Design review of a minibinder against a tetratricopeptide repeat protein

The target, a tetratricopeptide repeat protein from Pseudomonadota (possibly a single domain of it): MDTLTHEQIKEFCQVGDGLLESGDYKAAIGQYNLAWELIPEPKNNWEAATWELTAIGDACFLGGFFISAKESLEYAMTCPDAIGNPFLHLRLGQALYERGETDRAADVLM

The starting design, a 79-residue minibinder: NRRRRFGLDFSLFFDEDDEELMEIAELFYELLEELFKAMKNGGDREEIEKLLRAIFRVMPHFERFMREVWRRKRDEAEN

Predicted structure:
């Protein structure tokens, strides 16, 4: 990934972070999606994929979009360094719990 | 090491001088340990559900801190 693309991804993430802190979850999701679109194919080879899918899932969860949160966070679990991201594991557990998938929620916290 | 269960070391996330936050972190570790025991020892679904509910009730006290740690790692990464 070239330096310009990497910096643009970070910029979209930083804008998204500000929107999330202000409670504008749909707008935050939009900015994180712009960052996701910039990741070179195959996207799942990049740590940036893990970052963006986790951020999208987080914003979806906070916005009450639990199906979308689960889907994004499950995909993040297959991307680089997911095991080293405790926030990803906890948020996925929460999304699963909200959807009634209690056994799976317990499993991802293990 | 209890504090390292589930890949988490909360001492890296907190100022250890914040006694209230440390008490909440200890409760969180205890709840995770009890969940692990229940899963391994055939605890019933009601017990697991109660533990999950308690864990997720405690999580908001430090989810902002965890999010900031993760964001810092993201922003410091080289491509």
């Amino acid at each position: 990934m070239d330096t310009l693309t990497h910096e643009q991804i970070k910029e979209f993430c930083q804008v998204g972070d500000g929107l999330l802190e202000s409670g504008d979850y749909k707008a935050a999701i939009g900015q994180y999606n712009l960052a996701w679109e910039l990741i070179p194919e195959p996207k799942n080879n990049w740590e940036a994929a893990t970052w963006e899918l986790t951020a999208i899932g987080d914003a979806c969860f906070l916005g009450g979009f639990f199906i979308s949160a689960k889907e994004s966070l499950e995909y993040a679990m297959t991307c680089p360094d997911a095991i080293g991201n405790p926030f990803l594991h906890l948020r996925l557990g929460q999304a699963l719990y909200e959807r009634g998938e209690t056994d799976r929620a317990a499993d991802v916290l293990m | 090491n209890r504090r390292r269960r589930f890949g988490l070391d909360f001492s890296l996330f907190f100022d250890e001088d914040d006694e209230e936050l440390m008490e909440i972190a200890e409760l969180f570790y205890e709840l995770l340990e009890e969940l692990f025991k229940a899963m391994k020892n055939g605890g019933d679904r009601e017990e697991i559900e109660k533990l999950l509910r308690a864990i997720f009730r405690v999580m908001p006290h430090f989810e902002r801190f965890m999010r900031e740690v993760w964001r810092r790692k993201r922003d410091e990464a080289e491509n």

The site was mostly helical. Binder helix 1 lay against target Ala106, Leu109 and Met110. Binder helix 2 ran from target Tyr97 past Leu90 and Phe87 to Trp51 and the acidic Asp58, Asp17 and Glu21, and the binder's tail reached the target's N-terminus. All structures and outcomes here were computed, and none was measured. Each design added binder mutations to the best design so far and was compared with it.

Design 1. The pair p.Leu35Phe and p.Arg71Pro was predicted to diminish binding. Phe35 kept leucine's contacts with target Leu109 and Met110 and added Ala106, but Pro71 gave up arginine's salt bridges to target Asp17 and Glu21. Proline is uncharged and disrupts helices, making it a plausible culprit, although binder Leu52 also lost contacts.

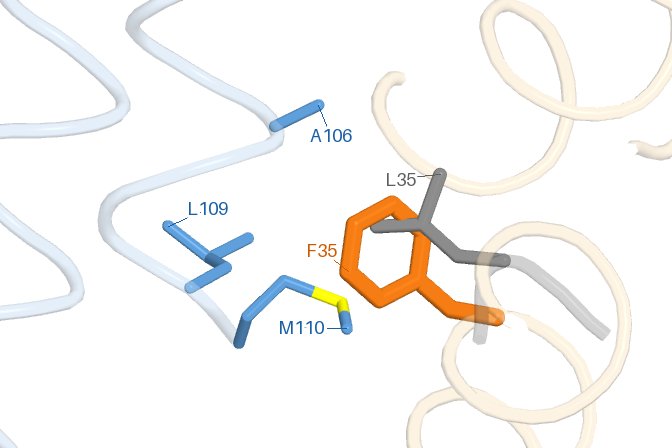
p.Leu35Phe beside target Ala106, Leu109 and Met110, with the old side chain gray, the new one orange and target residues blue. In every panel, a dashed line is a polar contact in that particular model; the text follows the consensus of the predictions, so the two can differ.

Design 2. With p.Leu35Phe, p.Glu49Arg, p.Phe56Leu and p.Met66Phe, the modelled interaction got much weaker. Binder Phe56, in helix 2, had rested against target Gly93, Gln94, Tyr97 and Leu109. The mutant could not be placed reliably on the target, so its contacts offered no explanation.

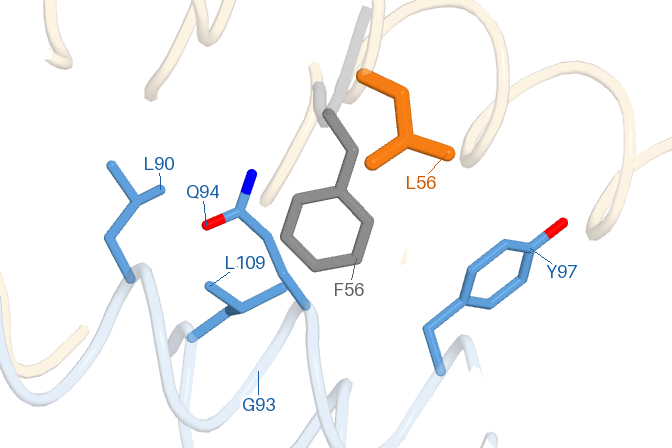
p.Phe56Leu with target Leu90, Gly93, Gln94, Tyr97 and Leu109.

Design 3. Combining p.Phe6Thr, p.Ile48Leu, p.Phe56His and p.Glu68Asp was expected to reduce affinity sharply. Thr6, in the N-terminal loop, kept target Met110 but lost Leu109. The more polar His56 held none of phenylalanine's contacts, Leu48 and Asp68 found no lasting partner, and the binder moved on the target.

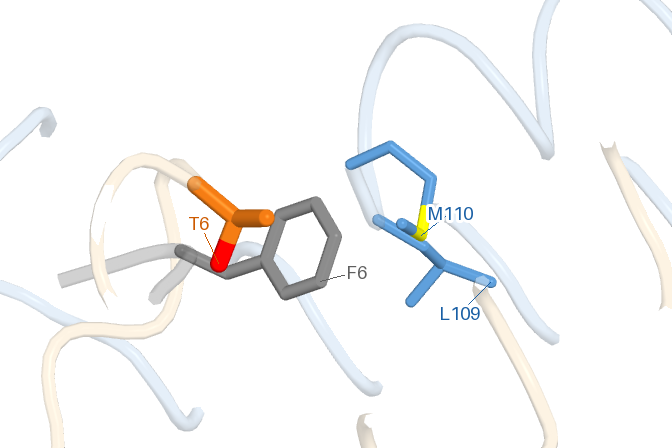
p.Phe6Thr near target Leu109 and Met110.

Design 4. The mutations p.Arg53His and p.Phe56Gln underperformed badly in silico. Neither new residue engaged the target consistently, and the binder settled differently. Since Arg53 had only grazed target Tyr97, exchanging the buried-type nonpolar ring at 56 for an amide was the likelier cause.

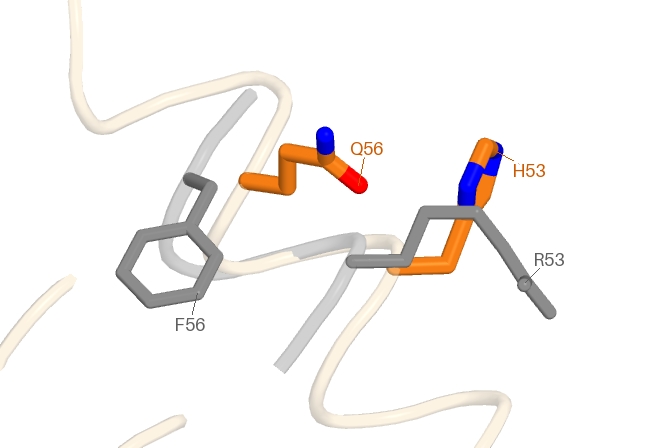
p.Phe56Gln and p.Arg53His, with the old binder laid onto the new pose and no target residue close enough to draw.

Design 5. Together, p.Arg53Asn and p.Phe56Trp were predicted to be very harmful. Asn53 had no steady partner, Trp56 merely brushed target Glu98, and the binder was displaced. Aromatic character alone seemed insufficient: the larger ring probably could not fit against target Gly93.

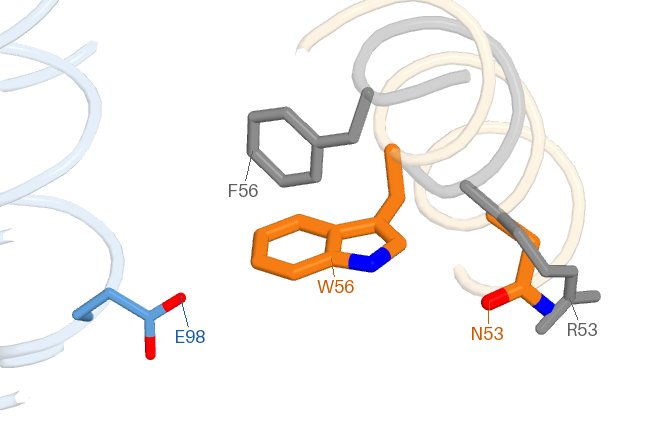
p.Phe56Trp and p.Arg53Asn near target Glu98, with the old binder laid onto the new pose.

Design 6. The set p.Arg2Met, p.Phe6Leu, p.Met59Val and p.Trp70Phe was predicted to boost binding, and became the best design so far. In helix 2, Phe70 kept target Trp51 and Thr54 and exchanged Ala55 for Phe87, while Val59 retained Leu90. Leu6 let go of target Leu109 and Met110, and position 2 remained unengaged. A better aromatic fit at 70 may have helped, but no mutation was tested alone.

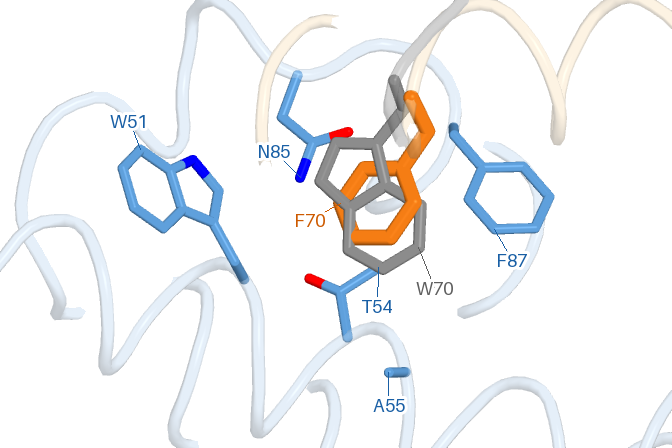
p.Trp70Phe among target Trp51, Thr54, Ala55 and Phe87.

Design 7. Adding p.Leu35Gln and p.Phe36Leu weakened the modelled interaction. Both helix 1 positions still touched target Met110, but Gln35 lost Ala106, and binder Leu52 and Phe62 also shed contacts. A long polar side chain and a smaller hydrophobic one may have covered this nonpolar patch less well.

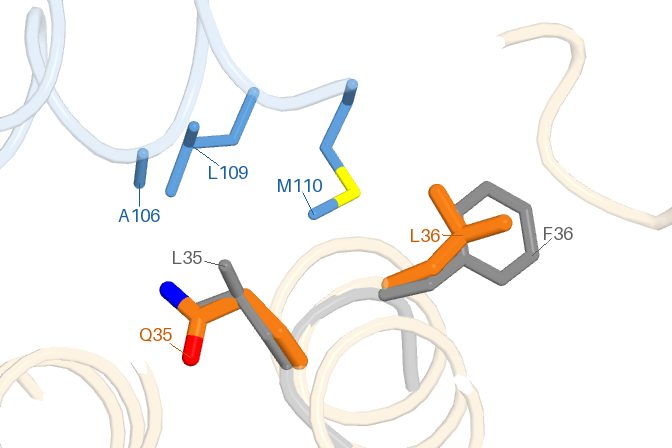
p.Leu35Gln and p.Phe36Leu facing target Ala106, Leu109 and Met110.

Design 8. The charge swaps p.Arg45Glu and p.Glu49Arg were predicted to be harmless but no improvement, and were not kept. Glu45 reached target Thr102, and Arg49 lay against Tyr97 as glutamate had. Either charge could apparently serve at 49, perhaps because both side chains offer a carbon stem to the ring.

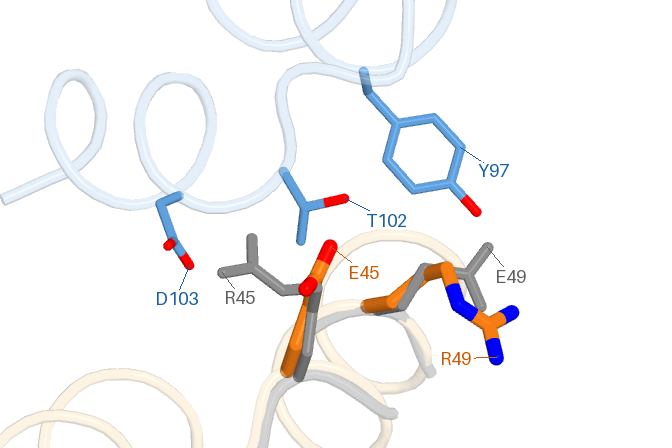
p.Glu49Arg and p.Arg45Glu near target Tyr97, Thr102 and Asp103.

Design 9. With p.Leu35Thr and p.Phe70Leu, expected affinity was essentially unchanged, and neither was retained. Thr35 held only target Met110, and Leu70 kept Phe87 while losing Trp51 and Thr54. The contacts did not explain this tolerance, which suggested that neither a ring at 70 nor the contact between 35 and target Ala106 was essential.

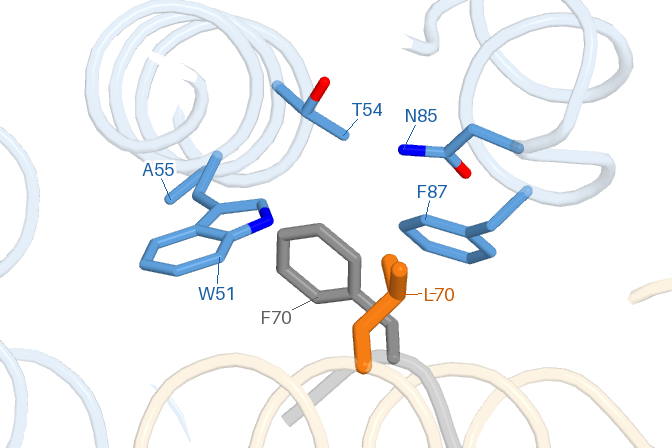
p.Phe70Leu with target Trp51, Thr54, Ala55 and Phe87.

Design 10. The modelled interaction became far weaker with p.Phe56Arg and p.Asn79Lys. Arg56 left the site between target Leu90, Tyr97 and Leu109, where a charge would probably be costly to bury. At the tail, Lys79 lost asparagine's hydrogen bonds to the backbone of target Met1 and Asp2, and the binder changed position.

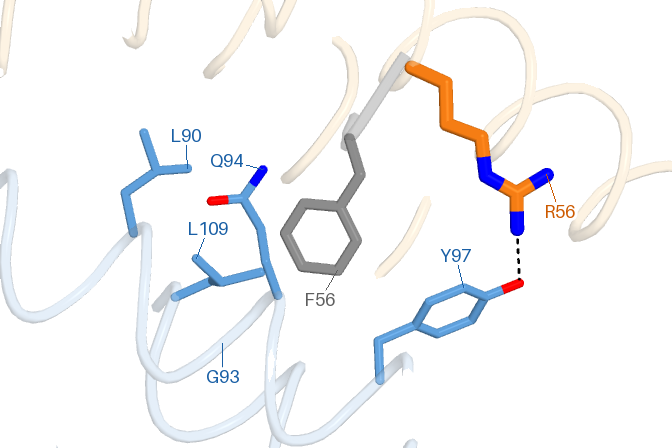
p.Phe56Arg with target Leu90, Gly93, Gln94, Tyr97 and Leu109.

Design 11. Introducing p.Phe56Tyr and p.Phe62Tyr was predicted to diminish binding greatly. Tyr62 still met target Leu90, but Tyr56 formed no stable contact and the binder sat differently. The site around 56 apparently had neither room nor a partner for even an added hydroxyl.

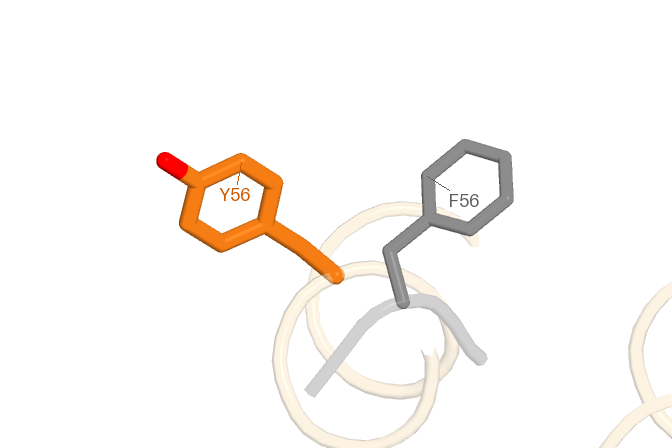
p.Phe56Tyr, with the old binder laid onto the new pose and no target residue near enough to show.

Design 12. The combination p.Phe36Glu, p.Met39Glu, p.Phe56Ile and p.Arg67His underperformed in silico. The glutamates put charge beside nonpolar target Met110 and thinned helix 1's contacts. Ile56 kept target Gln94 and Tyr97 but lost Leu90, Gly93 and Leu109. His67 replaced the salt bridge to target Asp58 with a hydrogen bond and touched Phe87. Any of these could have contributed.

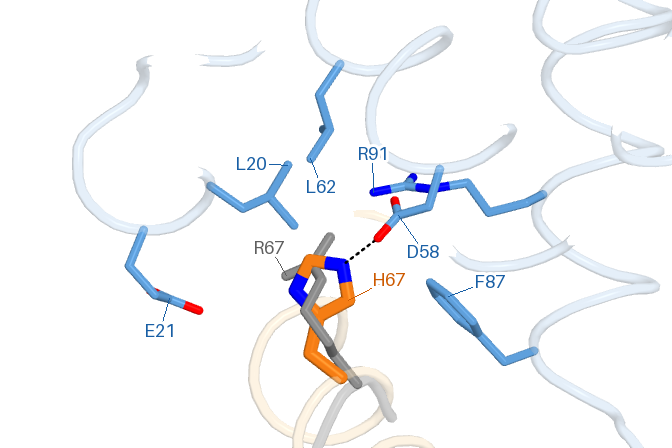
p.Arg67His with target Asp58, Phe87 and Arg91.

Design 13. The pair p.Val59Glu and p.Lys73Trp left predicted binding about level and was not carried forward. Glu59 lost target Leu90, while Trp73, late in helix 2, gained Thr50 and Trp51, where lysine had made little contact. The effects may have cancelled, or both may have been small.

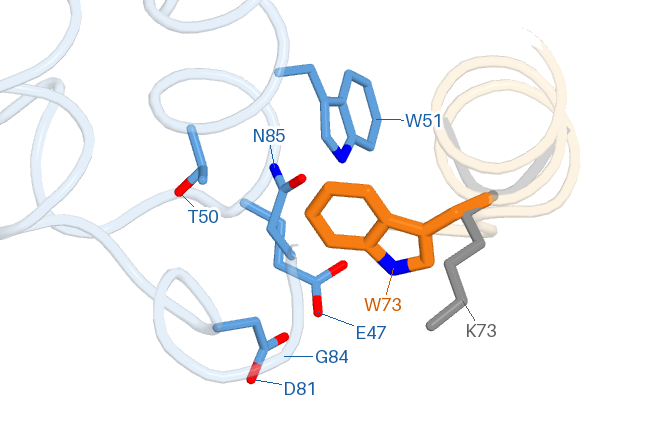
p.Lys73Trp beside target Thr50, Trp51 and Asp81.

Design 14. Making p.Leu8Ile and p.Val59Ala was expected neither to enhance nor to reduce affinity, so the best design so far stood. In the loop, Ile8 kept target Pro86 but lost His89. Even the small Ala59 reached target Leu90, suggesting that this position needed little bulk.

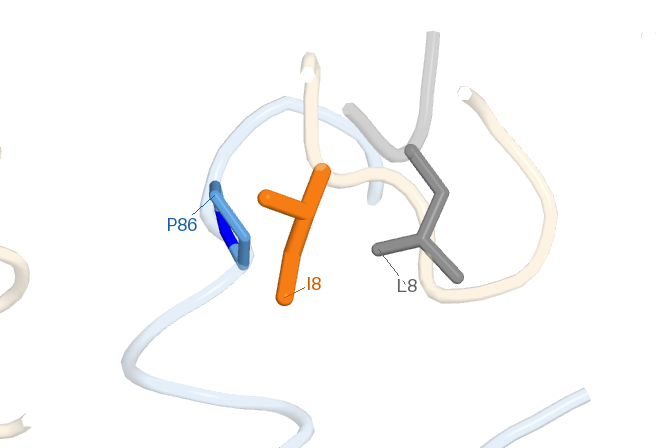
p.Leu8Ile near target Pro86, with the old binder laid onto the new pose.

Design 15. The mutations p.Leu35Tyr and p.Arg67Phe were predicted to be harmful. Tyr35 lost target Met110 and may have crowded binder Met39, which came away from the target. Phe67 met target Leu20 and Phe87 and removed a like-charge encounter with Arg91, but sacrificed the Asp58 salt bridge, possibly a poor trade.

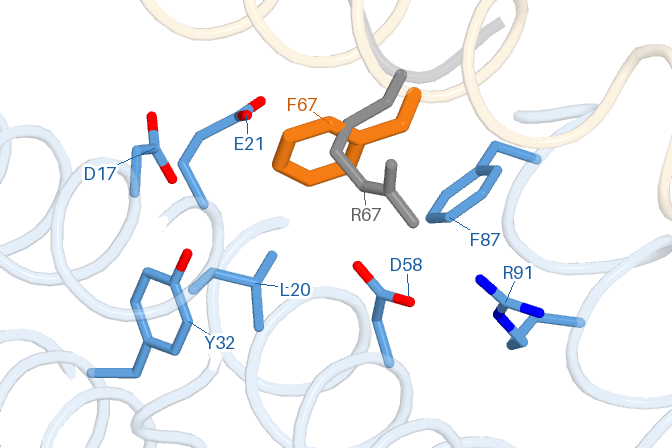
p.Arg67Phe among target Leu20, Asp58, Phe87 and Arg91.

Design 16. Expected affinity fell with p.Phe10Met, p.Arg71Tyr, p.Ala77Tyr and p.Asn79Gln. Met10 loosened from target Pro86, and Tyr71 exchanged the Asp17 and Glu21 salt bridges for contact with Ala55. Tyr77 and Gln79 lost the tail's hydrogen bonds to target His6, Met1 and Asp2. The new aromatic contacts apparently did not replace these polar ones.

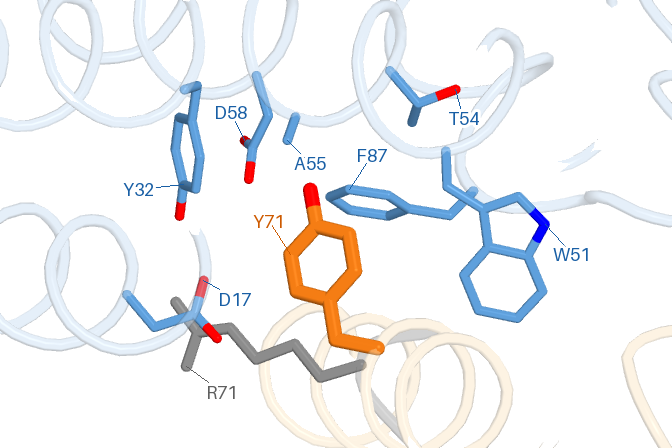
p.Arg71Tyr with target Asp17, Trp51, Ala55 and Asp58.

Design 17. With p.Glu63Ile and p.Met66Glu the binder outperformed the best design so far in silico, and replaced it. Midway along helix 2, Ile63 gave up a salt bridge to target Arg91 and settled against Phe87 and Leu90. Glu66 kept Phe87 but lost Leu90. Covering that hydrophobic pair from 63 may have been worth more than the ion pair, though the mutations were not separated.

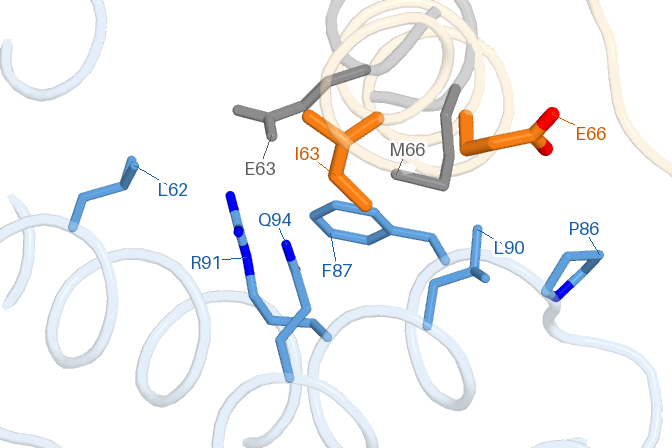
p.Glu63Ile and p.Met66Glu against target Phe87, Leu90 and Arg91.

Design 18. The set p.Glu66Asn, p.Lys73Arg, p.Arg74Pro and p.Asp75Glu was predicted to diminish binding. Pro74 kept target Trp51 but lost Cys13, the Asp17 salt bridge and a backbone hydrogen bond to Lys10. Arg73 switched from target Asp81 to Asp17, Asn66 left Phe87, and Glu75 lost its hydrogen bonds to Lys10 and Gln14. The binder moved, perhaps because proline distorted the end of helix 2.

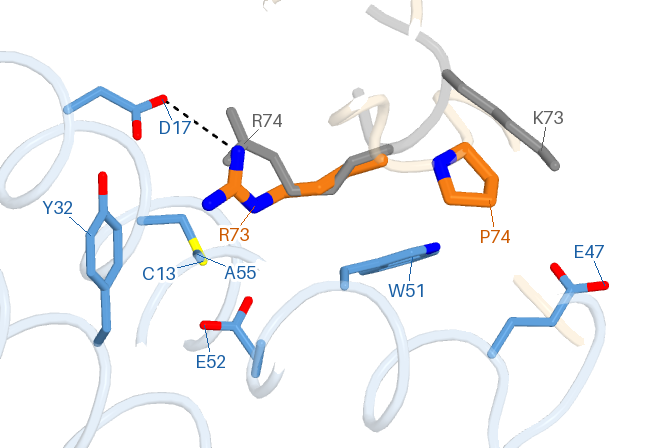
p.Arg74Pro and p.Lys73Arg near target Cys13, Asp17 and Trp51.

Design 19. Combining p.Leu32Phe, p.Arg45Gln, p.Glu49Ala and p.Asp75Glu made the modelled interaction much weaker. Phe32 gained contact with target Leu109 and Met110, but binder Phe28, Leu35 and Ile55 lost contacts, possibly through crowding. Gln45 stayed peripheral. Ala49 could not hydrogen-bond to target Tyr97 and Thr102 as glutamate had, and Glu75 again lost its bonds to Lys10 and Gln14. No single cause was isolated.

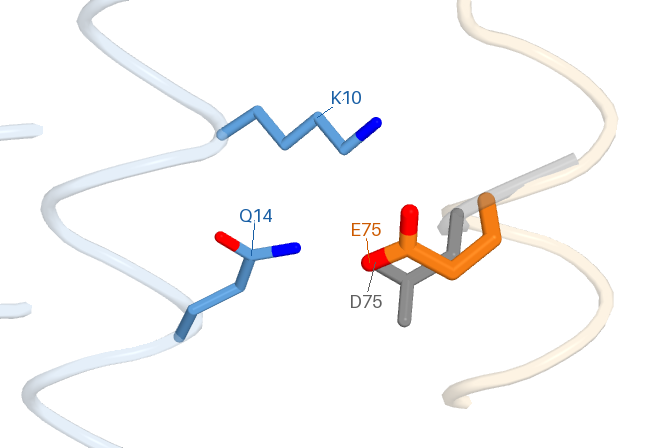
p.Asp75Glu beside target Lys10 and Gln14.

The best overall was design 17, which carried p.Arg2Met, p.Phe6Leu, p.Met59Val, p.Glu63Ile, p.Met66Glu and p.Trp70Phe. It far outperformed the starting design in silico, with a confidently predicted interface.

Its sequence: NMRRRLGLDFSLFFDEDDEELMEIAELFYELLEELFKAMKNGGDREEIEKLLRAIFRVVPHFIRFEREVFRRKRDEAEN

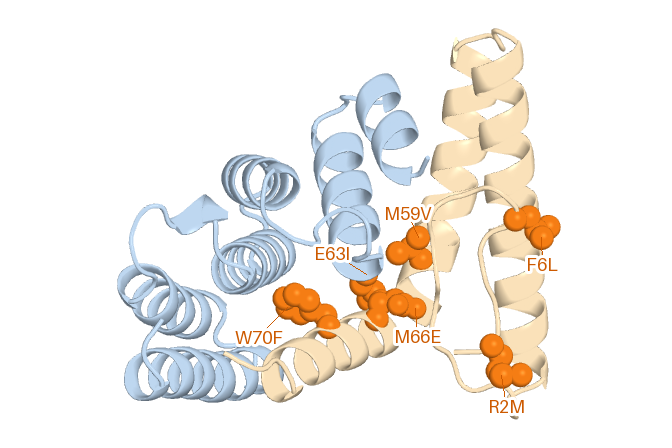
The final complex, with the target pale blue, the binder pale orange and side chains that differ from the start as orange spheres.

Mutations always came in groups, so preferences at single positions were inferred. Above all, the predictions favored phenylalanine at binder position 56, against target Gly93, Gln94, Tyr97 and Leu109. Every design that replaced it underperformed, whether the substitute was smaller, larger or polar. They also favored nonpolar Leu35, Phe36 and Met39 over target Ala106, Leu109 and Met110, Ile63 over Phe87 and Leu90, and a hydrophobic residue at 70. Position 59 tolerated variety, and 49 accepted a long side chain of either charge beside target Tyr97.

At the polar end, the predictions favored binder Arg67, Arg71 and Arg74 facing target Asp58, Asp17 and Glu21, with Asp75, Ala77 and Asn79 hydrogen-bonding to the target's N-terminal region. They argued against replacing Phe56 or those arginines, placing rings at 35 or charges at 36 and 39, putting proline in helix 2, and lengthening the side chains at 75, 77 and 79.